Side-chain replacements in a minibinder against a Chloroflexota adenylyltransferase and sulfurtransferase

The target was the adenylyltransferase and sulfurtransferase of a Chloroflexota bacterium.

Target sequence, possibly a single domain of the protein: MDVNVYIPTPFIKFTNGHSNVIVNEKNIQDALEFLINRHKQLKELIFDIDGQIPHHINIYLNNTEISSLNGTKTLLNDGDQIAIIPALIGG

Starting sequence of the 87-residue minibinder: SPSPEEIREFKELFIYNMKKLLKILDESKDEEDKADARLLMRLLKPRGVSLLKRVIDDEALIKKFEKGLEEADPEIIKEMVEVLEKQ

Predicted structure:
Amino acid sequence: MDVNVYIPTPFIKFTNGHSNVIVNEKNIQDALEFLINRHKQLKELIFDIDGQIPHHINIYLNNTEISSLNGTKTLLNDGDQIAIIPALIGG
Amino acid sequence: SPSPEEIREFKELFIYNMKKLLKILDESKDEEDKADARLLMRLLKPRGVSLLKRVIDDEALIKKFEKGLEEADPEIIKEMVEVLEKQ
Repeated sequence: MDVNVYIPTPFIKFTNGHSNVIVNEKNIQDALEFLINRHKQLKELIFDIDGQIPHHINIYLNNTEISSLNGTKTLLNDGDQIAIIPALIGG
Repeated sequence: SPSPEEIREFKELFIYNMKKLLKILDESKDEEDKADARLLMRLLKPRGVSLLKRVIDDEALIKKFEKGLEEADPEIIKEMVEVLEKQ
């Protein structure tokens, strides 16, 4: 089961320039953990120190934000697309 | 709550990321790379502030470093890194 994770342009500074990462995991949480294990610099962009996804990071599965699905427990299927999209932060 | 080891690992990674972003600001000739580095510093600000509150007791210094992250001020961020390395 191959799922693609799209990495937005600013974040590719932390993936050695890779804008897409293939993961083989069963749910959003496991996919994100695999991603940060492979690209450890992303850990602090995707998870806060308490292990939660911060408010200004939106996670989409096939163009639907996971908050309207089952959150990080949302199950994945072969060919799914995950996108990590930072919201604009004031300042 | 994170363990002391988890806090230390988070701190070490945060320092590493800040140094990489500082190097981009200092050395890159590409204005888009610099803009990306500034955006990443601002995106990392809440993590930085949370870390600072766990390892530093000085509220005025935390506010200074928070502003430095918000503004992507390389001299303030360098000072923050030095302070964190002492913790």

Every structure and binding outcome described here came from computation, and none was measured.

The first candidate was L40W, in helix 2 of the binder. The original leucine rested against the target's Pro10, Phe11, Lys13, Phe14 and Leu45. The L40W change was predicted to hurt binding severely. The tryptophan variant could not be placed reliably on the target, probably because so large a ring did not fit the mostly nonpolar space that leucine had occupied. The starting design remained the running best.

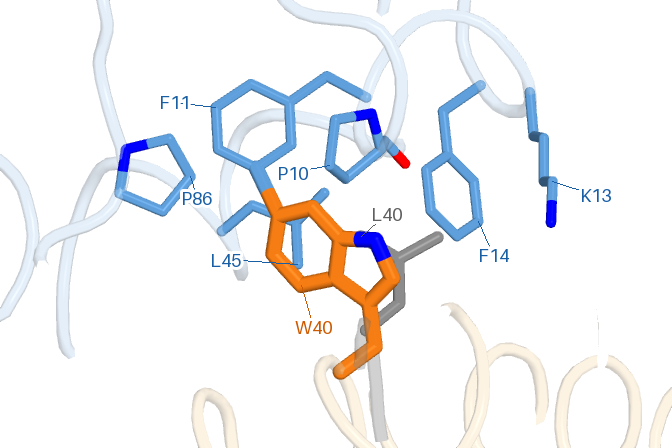
L40W, with the old side chain in gray, the new one in orange, and the target's Pro10, Phe11, Lys13, Phe14, Leu45 and Pro86 in blue. Only one of the repeated predictions is pictured each time, with dashes for its possible hydrogen bonds; a bond that most other predictions lack is treated as absent in the text.

The next candidate, D33R, replaced a helix 2 aspartate that lay against the target's Lys13 and formed a salt bridge with it. Given D33R, the binder was expected to bind the target far worse. No dependable model of the complex emerged. The likely cause was the charge reversal, which would remove an attraction to the lysine and put a repulsion in its place.

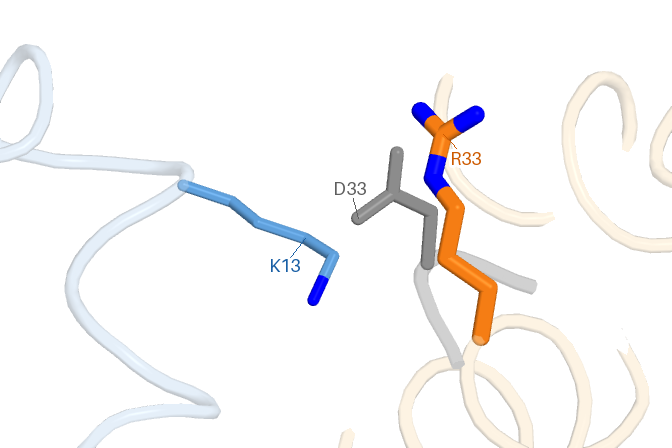
D33R beside the target's Lys13.

In helix 1, L13N changed a binder leucine that touched the target's Lys40, Lys43 and Glu44. The predicted effect was unfavorable for binding. The binder's position on the target became uncertain. Although lysine and glutamate have charged tips, their stems are hydrocarbon, and a short, polar asparagine may have covered those stems less well than leucine.

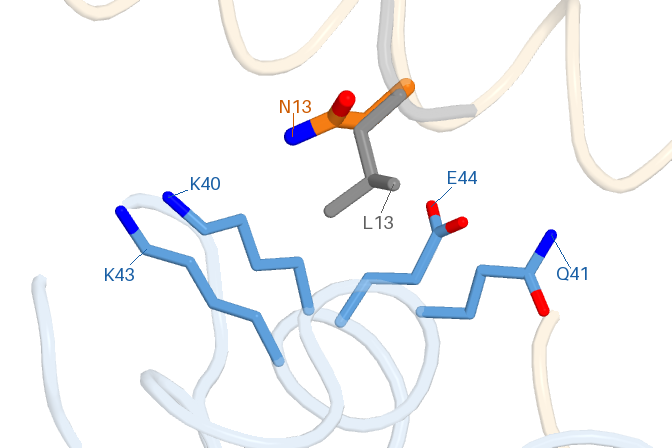
L13N with the target's Lys40, Gln41, Lys43 and Glu44.

Candidate D36M altered the binder's Asp36, which sat in helix 2 against the target's Pro10 and made a salt bridge to its Lys13. The change was computed to weaken binding greatly, and it left no trustworthy bound arrangement to inspect. Methionine is uncharged, so the loss of the pairing with lysine was a plausible explanation, perhaps compounded by the longer side chain.

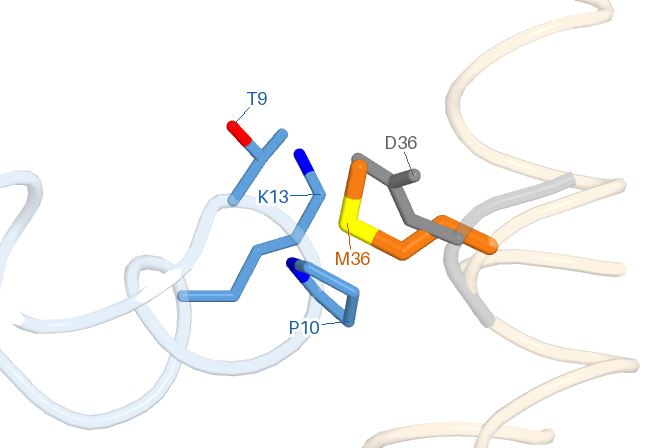
D36M with the target's Thr9, Pro10 and Lys13.

L13H put histidine in place of the binder's Leu13, the residue lying along the target's Lys40, Lys43 and Glu44. With this replacement, the binder was predicted to bind much worse than the running best. Its placement was too doubtful for new contacts to be assigned. Histidine has more bulk than asparagine but is also polar, which suggested that the site needed a nonpolar surface as well as enough volume.

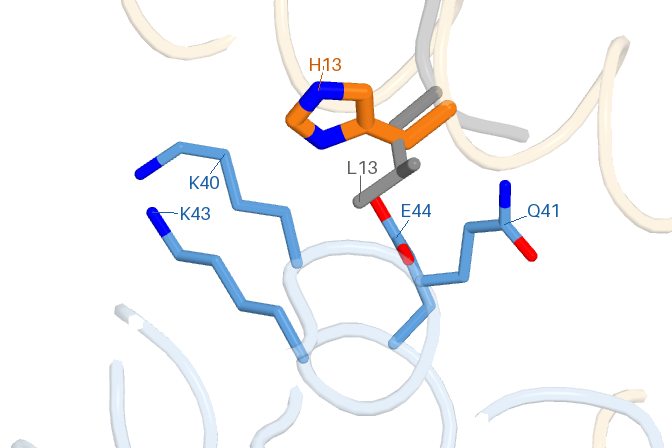
L13H with the target's Lys40, Gln41, Lys43 and Glu44.

S50P replaced a serine in binder helix 2 that only grazed the target's Ile49. Its computed effect on binding was unfavorable, and the complex could not be modelled with confidence. Proline lacks the backbone amide hydrogen that a helix uses for hydrogen bonding, so it may have distorted the helix and disturbed the interface residues nearby.

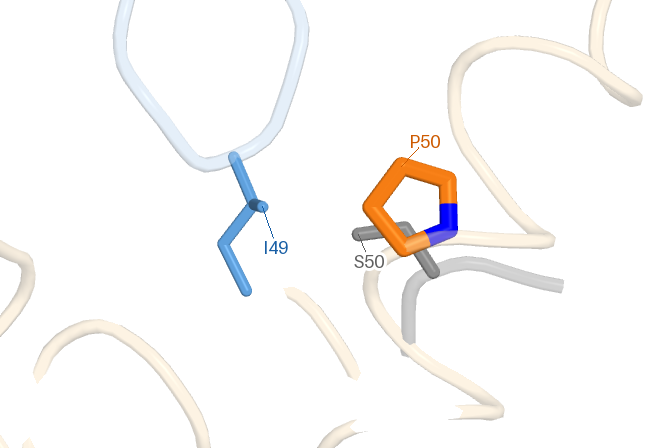
S50P near the target's Ile49.

Candidate Y16E exchanged a helix 1 tyrosine, which leaned on the target's Gln41, for glutamate. The Y16E change was predicted to be neutral for binding. The glutamate scarcely reached Gln41, so the contact made by the aromatic ring had apparently contributed little. The replacement was not kept, and the starting design was still the running best.

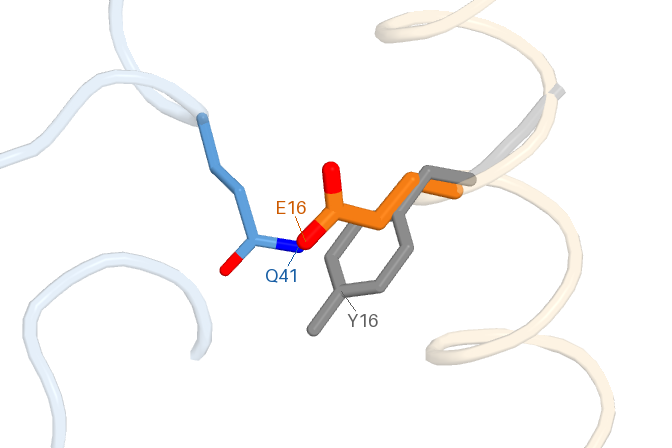
Y16E beside the target's Gln41.

F10M changed the binder's Phe10, a helix 1 residue in contact with the target's Glu44 and Ile49. Given F10M, the binder was expected to bind the target far better, and this candidate became the running best. Met10 kept the contact with Ile49 and gave up the one with Glu44. The binder's Ile7 and Ser50 now also settled against Ile49, and its Arg47 gained a hydrogen bond to the backbone of the target's Asp48. Meanwhile, binder Leu13 left target Lys40 and Lys43, and binder Lys20 left target Phe14. Flexible methionine may have let both helices close around Ile49 more comfortably than a rigid ring had allowed.

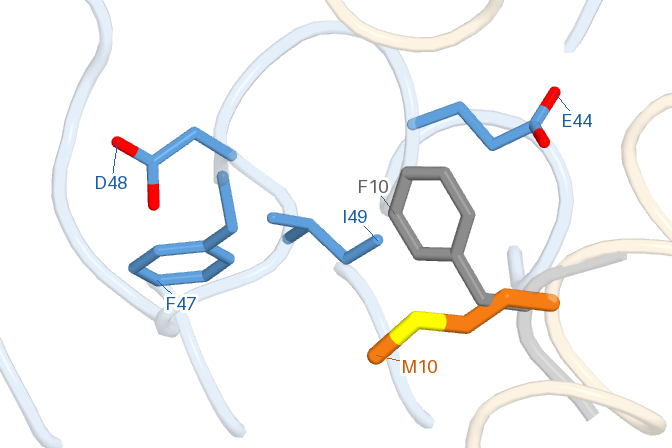
F10M with the target's Glu44, Phe47, Asp48 and Ile49.

Built on the F10M design, M10R put arginine where the binder's methionine touched the target's Ile49. The predicted effect was strongly unfavorable for binding. Arg10 formed a salt bridge with the target's Glu44 and hydrogen bonds to the backbone of its Phe47 and Asp48, but lay against the like charge of its Lys43. Binder Arg47 also paired with Glu44, while binder Phe14 and Asn17 lost their hydrogen bonds to that residue. Target Ile49 lost contact with binder positions 7 and 10, though it gained Pro2. In this design, the rearrangement around Glu44 may have cost more than the new polar contacts returned.

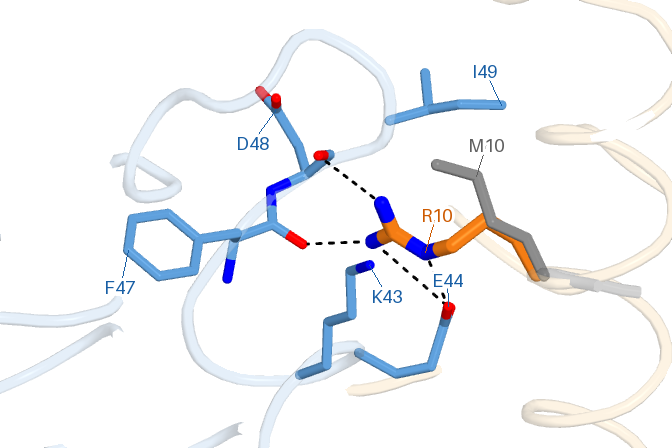
M10R with the target's Lys43, Glu44, Phe47, Asp48 and Ile49.

L43T altered a helix 2 leucine that touched the target's Phe11 and Pro86 and was hydrogen bonded through its backbone to the target's His56. The L43T change was predicted to hurt binding. Threonine retained Phe11 and the backbone bond and reached the target's Leu45, but lost Pro86. Elsewhere, the backbone bond from binder Phe14 to target Glu44 disappeared. The shorter, more polar side chain probably spanned this nonpolar patch less well.

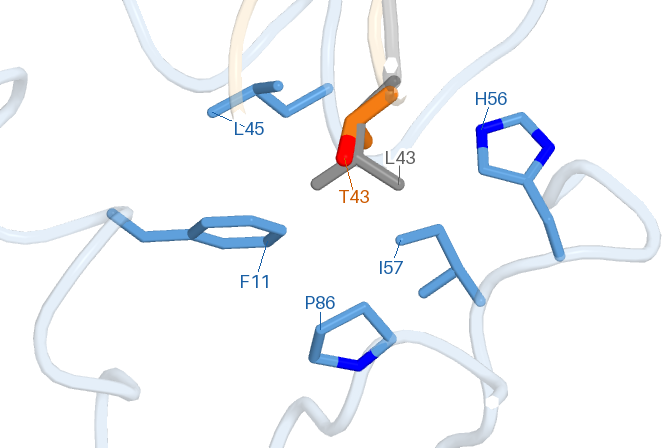
L43T with the target's Phe11, Leu45, His56, Ile57 and Pro86.

Candidate L43N replaced the same binder leucine, next to the target's Phe11, Pro86 and His56, with asparagine. With L43N, the binder was expected to bind worse than the running best. Asn43 touched only Phe11, and the binder's Leu21 also came away from the target's Phe14. Since asparagine is close to leucine in shape, the result pointed to a need for nonpolar character at this position.

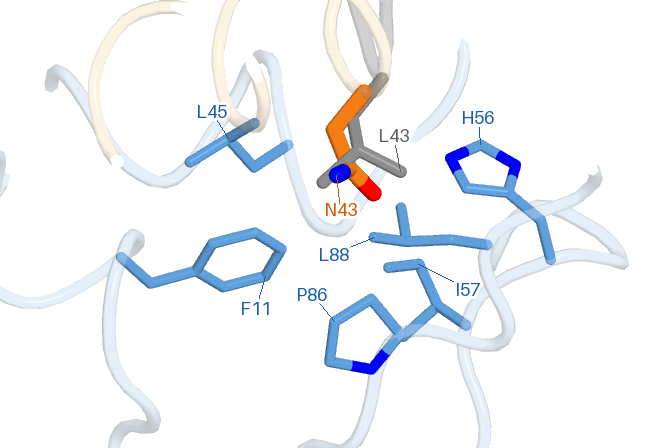
L43N with the target's Phe11, Leu45, His56, Ile57, Pro86 and Leu88.

L40V shortened the binder's Leu40, which sat among the target's Pro10, Phe11, Lys13, Phe14 and Leu45. The modelled effect was unfavorable for binding. Valine still met Pro10, Phe11 and Phe14 but no longer reached Lys13 or Leu45, and the contacts of helix 1 shifted around the target's Phe14, Gln41 and Glu44. Taken with the tryptophan result, this suggested a site that valine underfilled and a large ring overfilled.

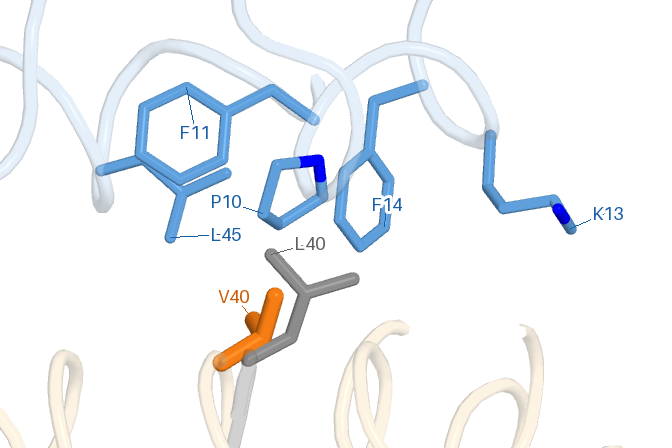
L40V with the target's Pro10, Phe11, Lys13, Phe14 and Leu45.

P2W changed a proline in the binder's N-terminal loop that made only glancing contact with the target's Ile49 and Asp50. The change was computed to hurt binding badly. Tryptophan lay against both target residues, while the binder's Ile7 lost its contact with Ile49. The ring may have displaced a more useful interaction, but the contacts did not explain the size of the loss.

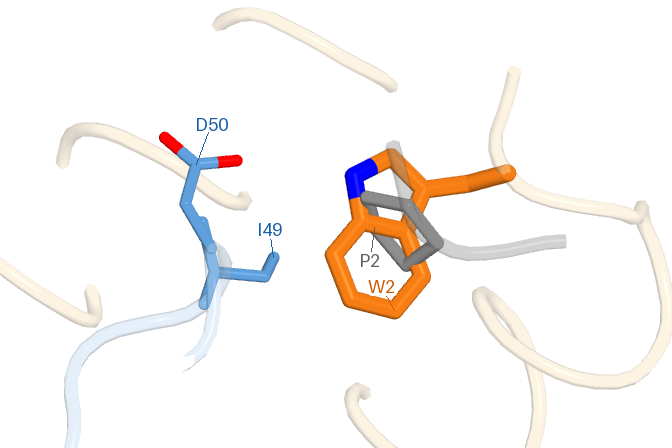
P2W with the target's Ile49 and Asp50.

F14T replaced the binder's Phe14, in helix 1, which rested on the target's Glu44 and made a backbone hydrogen bond to it. Given F14T, the binder was predicted to bind the target worse. Threonine formed a hydrogen bond to Glu44 but no longer packed against it. In helix 2, Leu44 lost the target's Phe14 and Leu51 lost the target's Ile49, while Arg47 traded its bond to the target's Asp48 backbone for packing against Asp48 and Ile49. Threonine may have been too small to support the interface as the ring had.

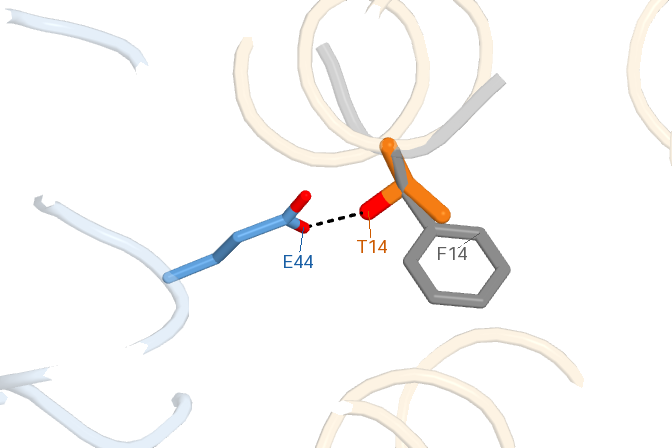
F14T beside the target's Glu44.

Candidate L13K placed lysine at the binder's Leu13, which in the running best touched the target's Gln41 and Glu44. The predicted effect on binding was highly unfavorable, and no reliable bound structure was obtained. As with asparagine and histidine, the loss of a nonpolar side chain was the likely problem. Repulsion from the target's nearby Lys40 and Lys43 may have added to it.

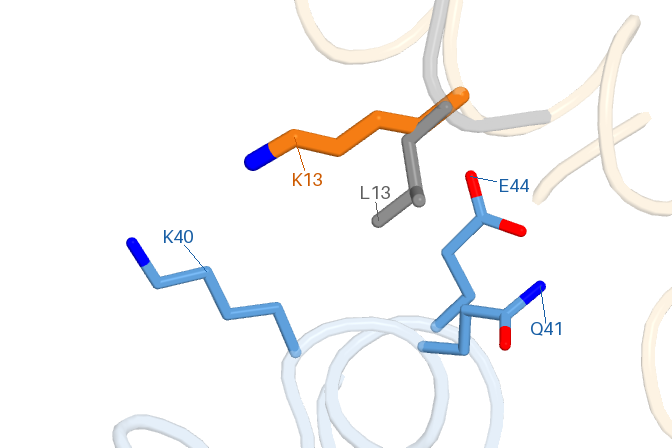
L13K with the target's Lys40, Gln41 and Glu44.

F14H substituted histidine for the binder's Phe14, with its packing and backbone hydrogen bond to the target's Glu44. The F14H change was predicted to help binding, and F10M/F14H became the running best. His14 both lay against Glu44 and formed a hydrogen bond with it. Binder Arg47 now rested on target Asp48 instead of bonding to its backbone, and binder Leu13 and Leu51 lost target Glu44 and Ile49, respectively. Histidine probably suited the glutamate because it combined a flat ring, which threonine lacked, with a polar side chain, which phenylalanine lacked.

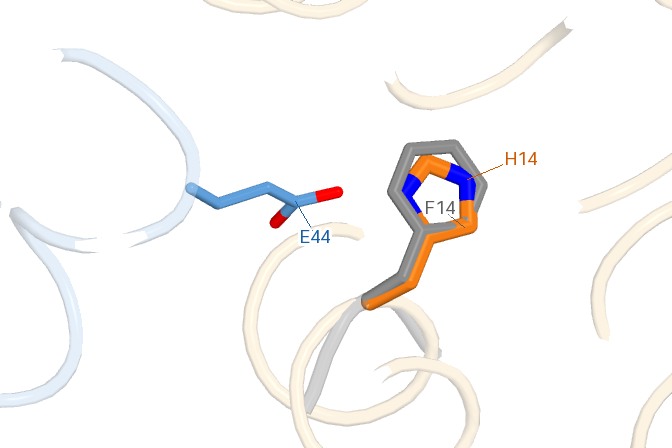
F14H beside the target's Glu44.

M10R was then made in the F10M/F14H design, where the binder's Met10 still touched the target's Ile49. With arginine there, the binder was expected to bind about as well as the running best, and methionine was retained. Arg10 again bonded to the backbone of the target's Phe47 and Asp48 and lay against its positively charged Lys43. This time it kept contact with Ile49 and made no salt bridge to the target's Glu44, whose hydrogen bonds with binder His14 and Asn17 survived. Those differences may explain why the same replacement was costly alongside phenylalanine at position 14 and tolerated alongside histidine.

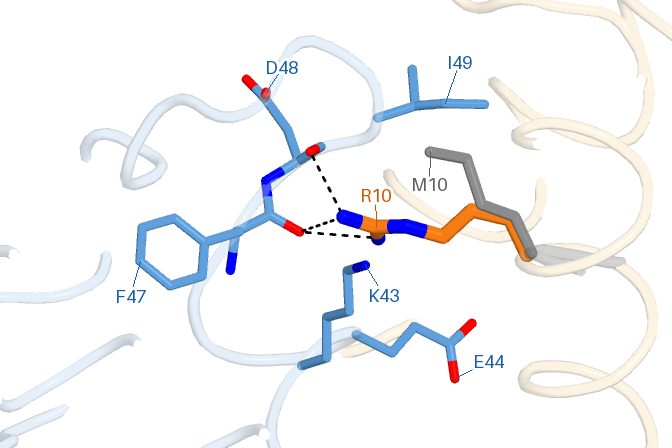
M10R with the target's Lys43, Glu44, Phe47, Asp48 and Ile49.

R47M replaced a helix 2 arginine that touched the target's Glu44 and Asp48 and made hydrogen bonds to the backbone of its Lys43 and Phe47. The computed effect was favorable for binding, making F10M/F14H/R47M the running best. Met47 gave up the hydrogen bonds and lay across Glu44, Asp48 and Ile49 of the target. Binder Met10 gained contact with target Lys43 and Glu44, binder Leu13 moved from Gln41 to Glu44, and binder Ile7 left Ile49. Despite its acidic residues, this stretch of the target seemed to suit a flexible nonpolar side chain, perhaps because one is less costly to bury than a charged group.

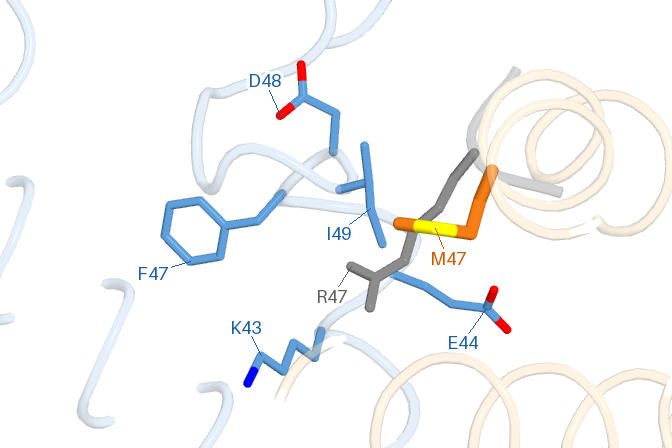
R47M with the target's Lys43, Glu44, Phe47, Asp48 and Ile49.

Candidate K20I changed the binder's Lys20, in helix 1, which donated a hydrogen bond to the backbone of the target's Lys13. The change was predicted to be neutral for binding and was not carried forward. Isoleucine lost the bond and only brushed the target's Gln41. The lysine's hydrogen bond had probably been worth little, as is common where water can take over the same role.

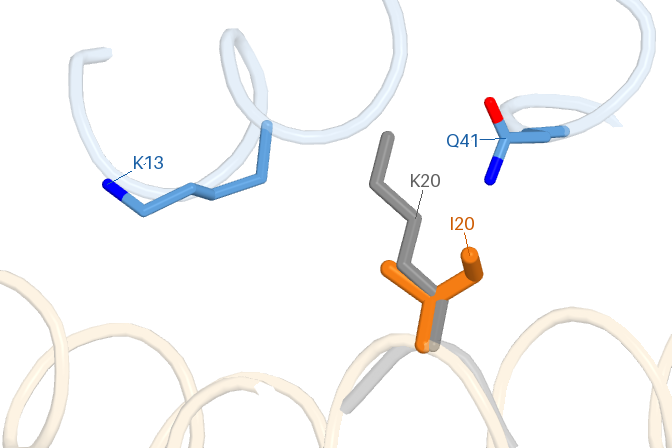
K20I with the target's Lys13 and Gln41.

The best design overall was F10M/F14H/R47M. It was predicted to bind far better than the starting design, and its interface was modelled with confidence.

Final sequence: SPSPEEIREMKELHIYNMKKLLKILDESKDEEDKADARLLMRLLKPMGVSLLKRVIDDEALIKKFEKGLEEADPEIIKEMVEVLEKQ

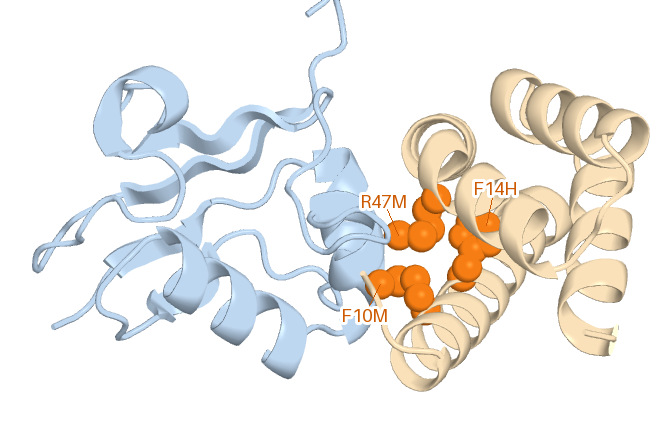
The whole final complex, with the target in pale blue, the binder in pale orange and the side chains changed by F10M/F14H/R47M as orange spheres.

For this target, the predictions favored a binder that covered the nonpolar patch formed by the target's Pro10, Phe11, Phe14, Leu45 and Pro86 with leucines at binder positions 40 and 43. Both a larger and a smaller side chain fared worse at 40, as did polar ones at 43. Beside that patch, they favored aspartates at binder positions 33 and 36 to pair with the target's Lys13. Reversing the charge at 33 or removing it at 36 carried a large predicted cost.

Along the target's stretch from Lys40 to Ile49, the predictions favored flexible, nonpolar methionines at binder positions 10 and 47, leucine at 13, and histidine at 14, where a ring could both pack against the target's Glu44 and hydrogen bond to it. Binder positions 16 and 20 each tolerated the one replacement tried. The choices to avoid were polar or charged residues at 13, a small side chain such as threonine at 14, proline within the helix at 50 and tryptophan at 2. Arginine at 10 was neutral at best, and its added polar contacts brought no gain in predicted binding.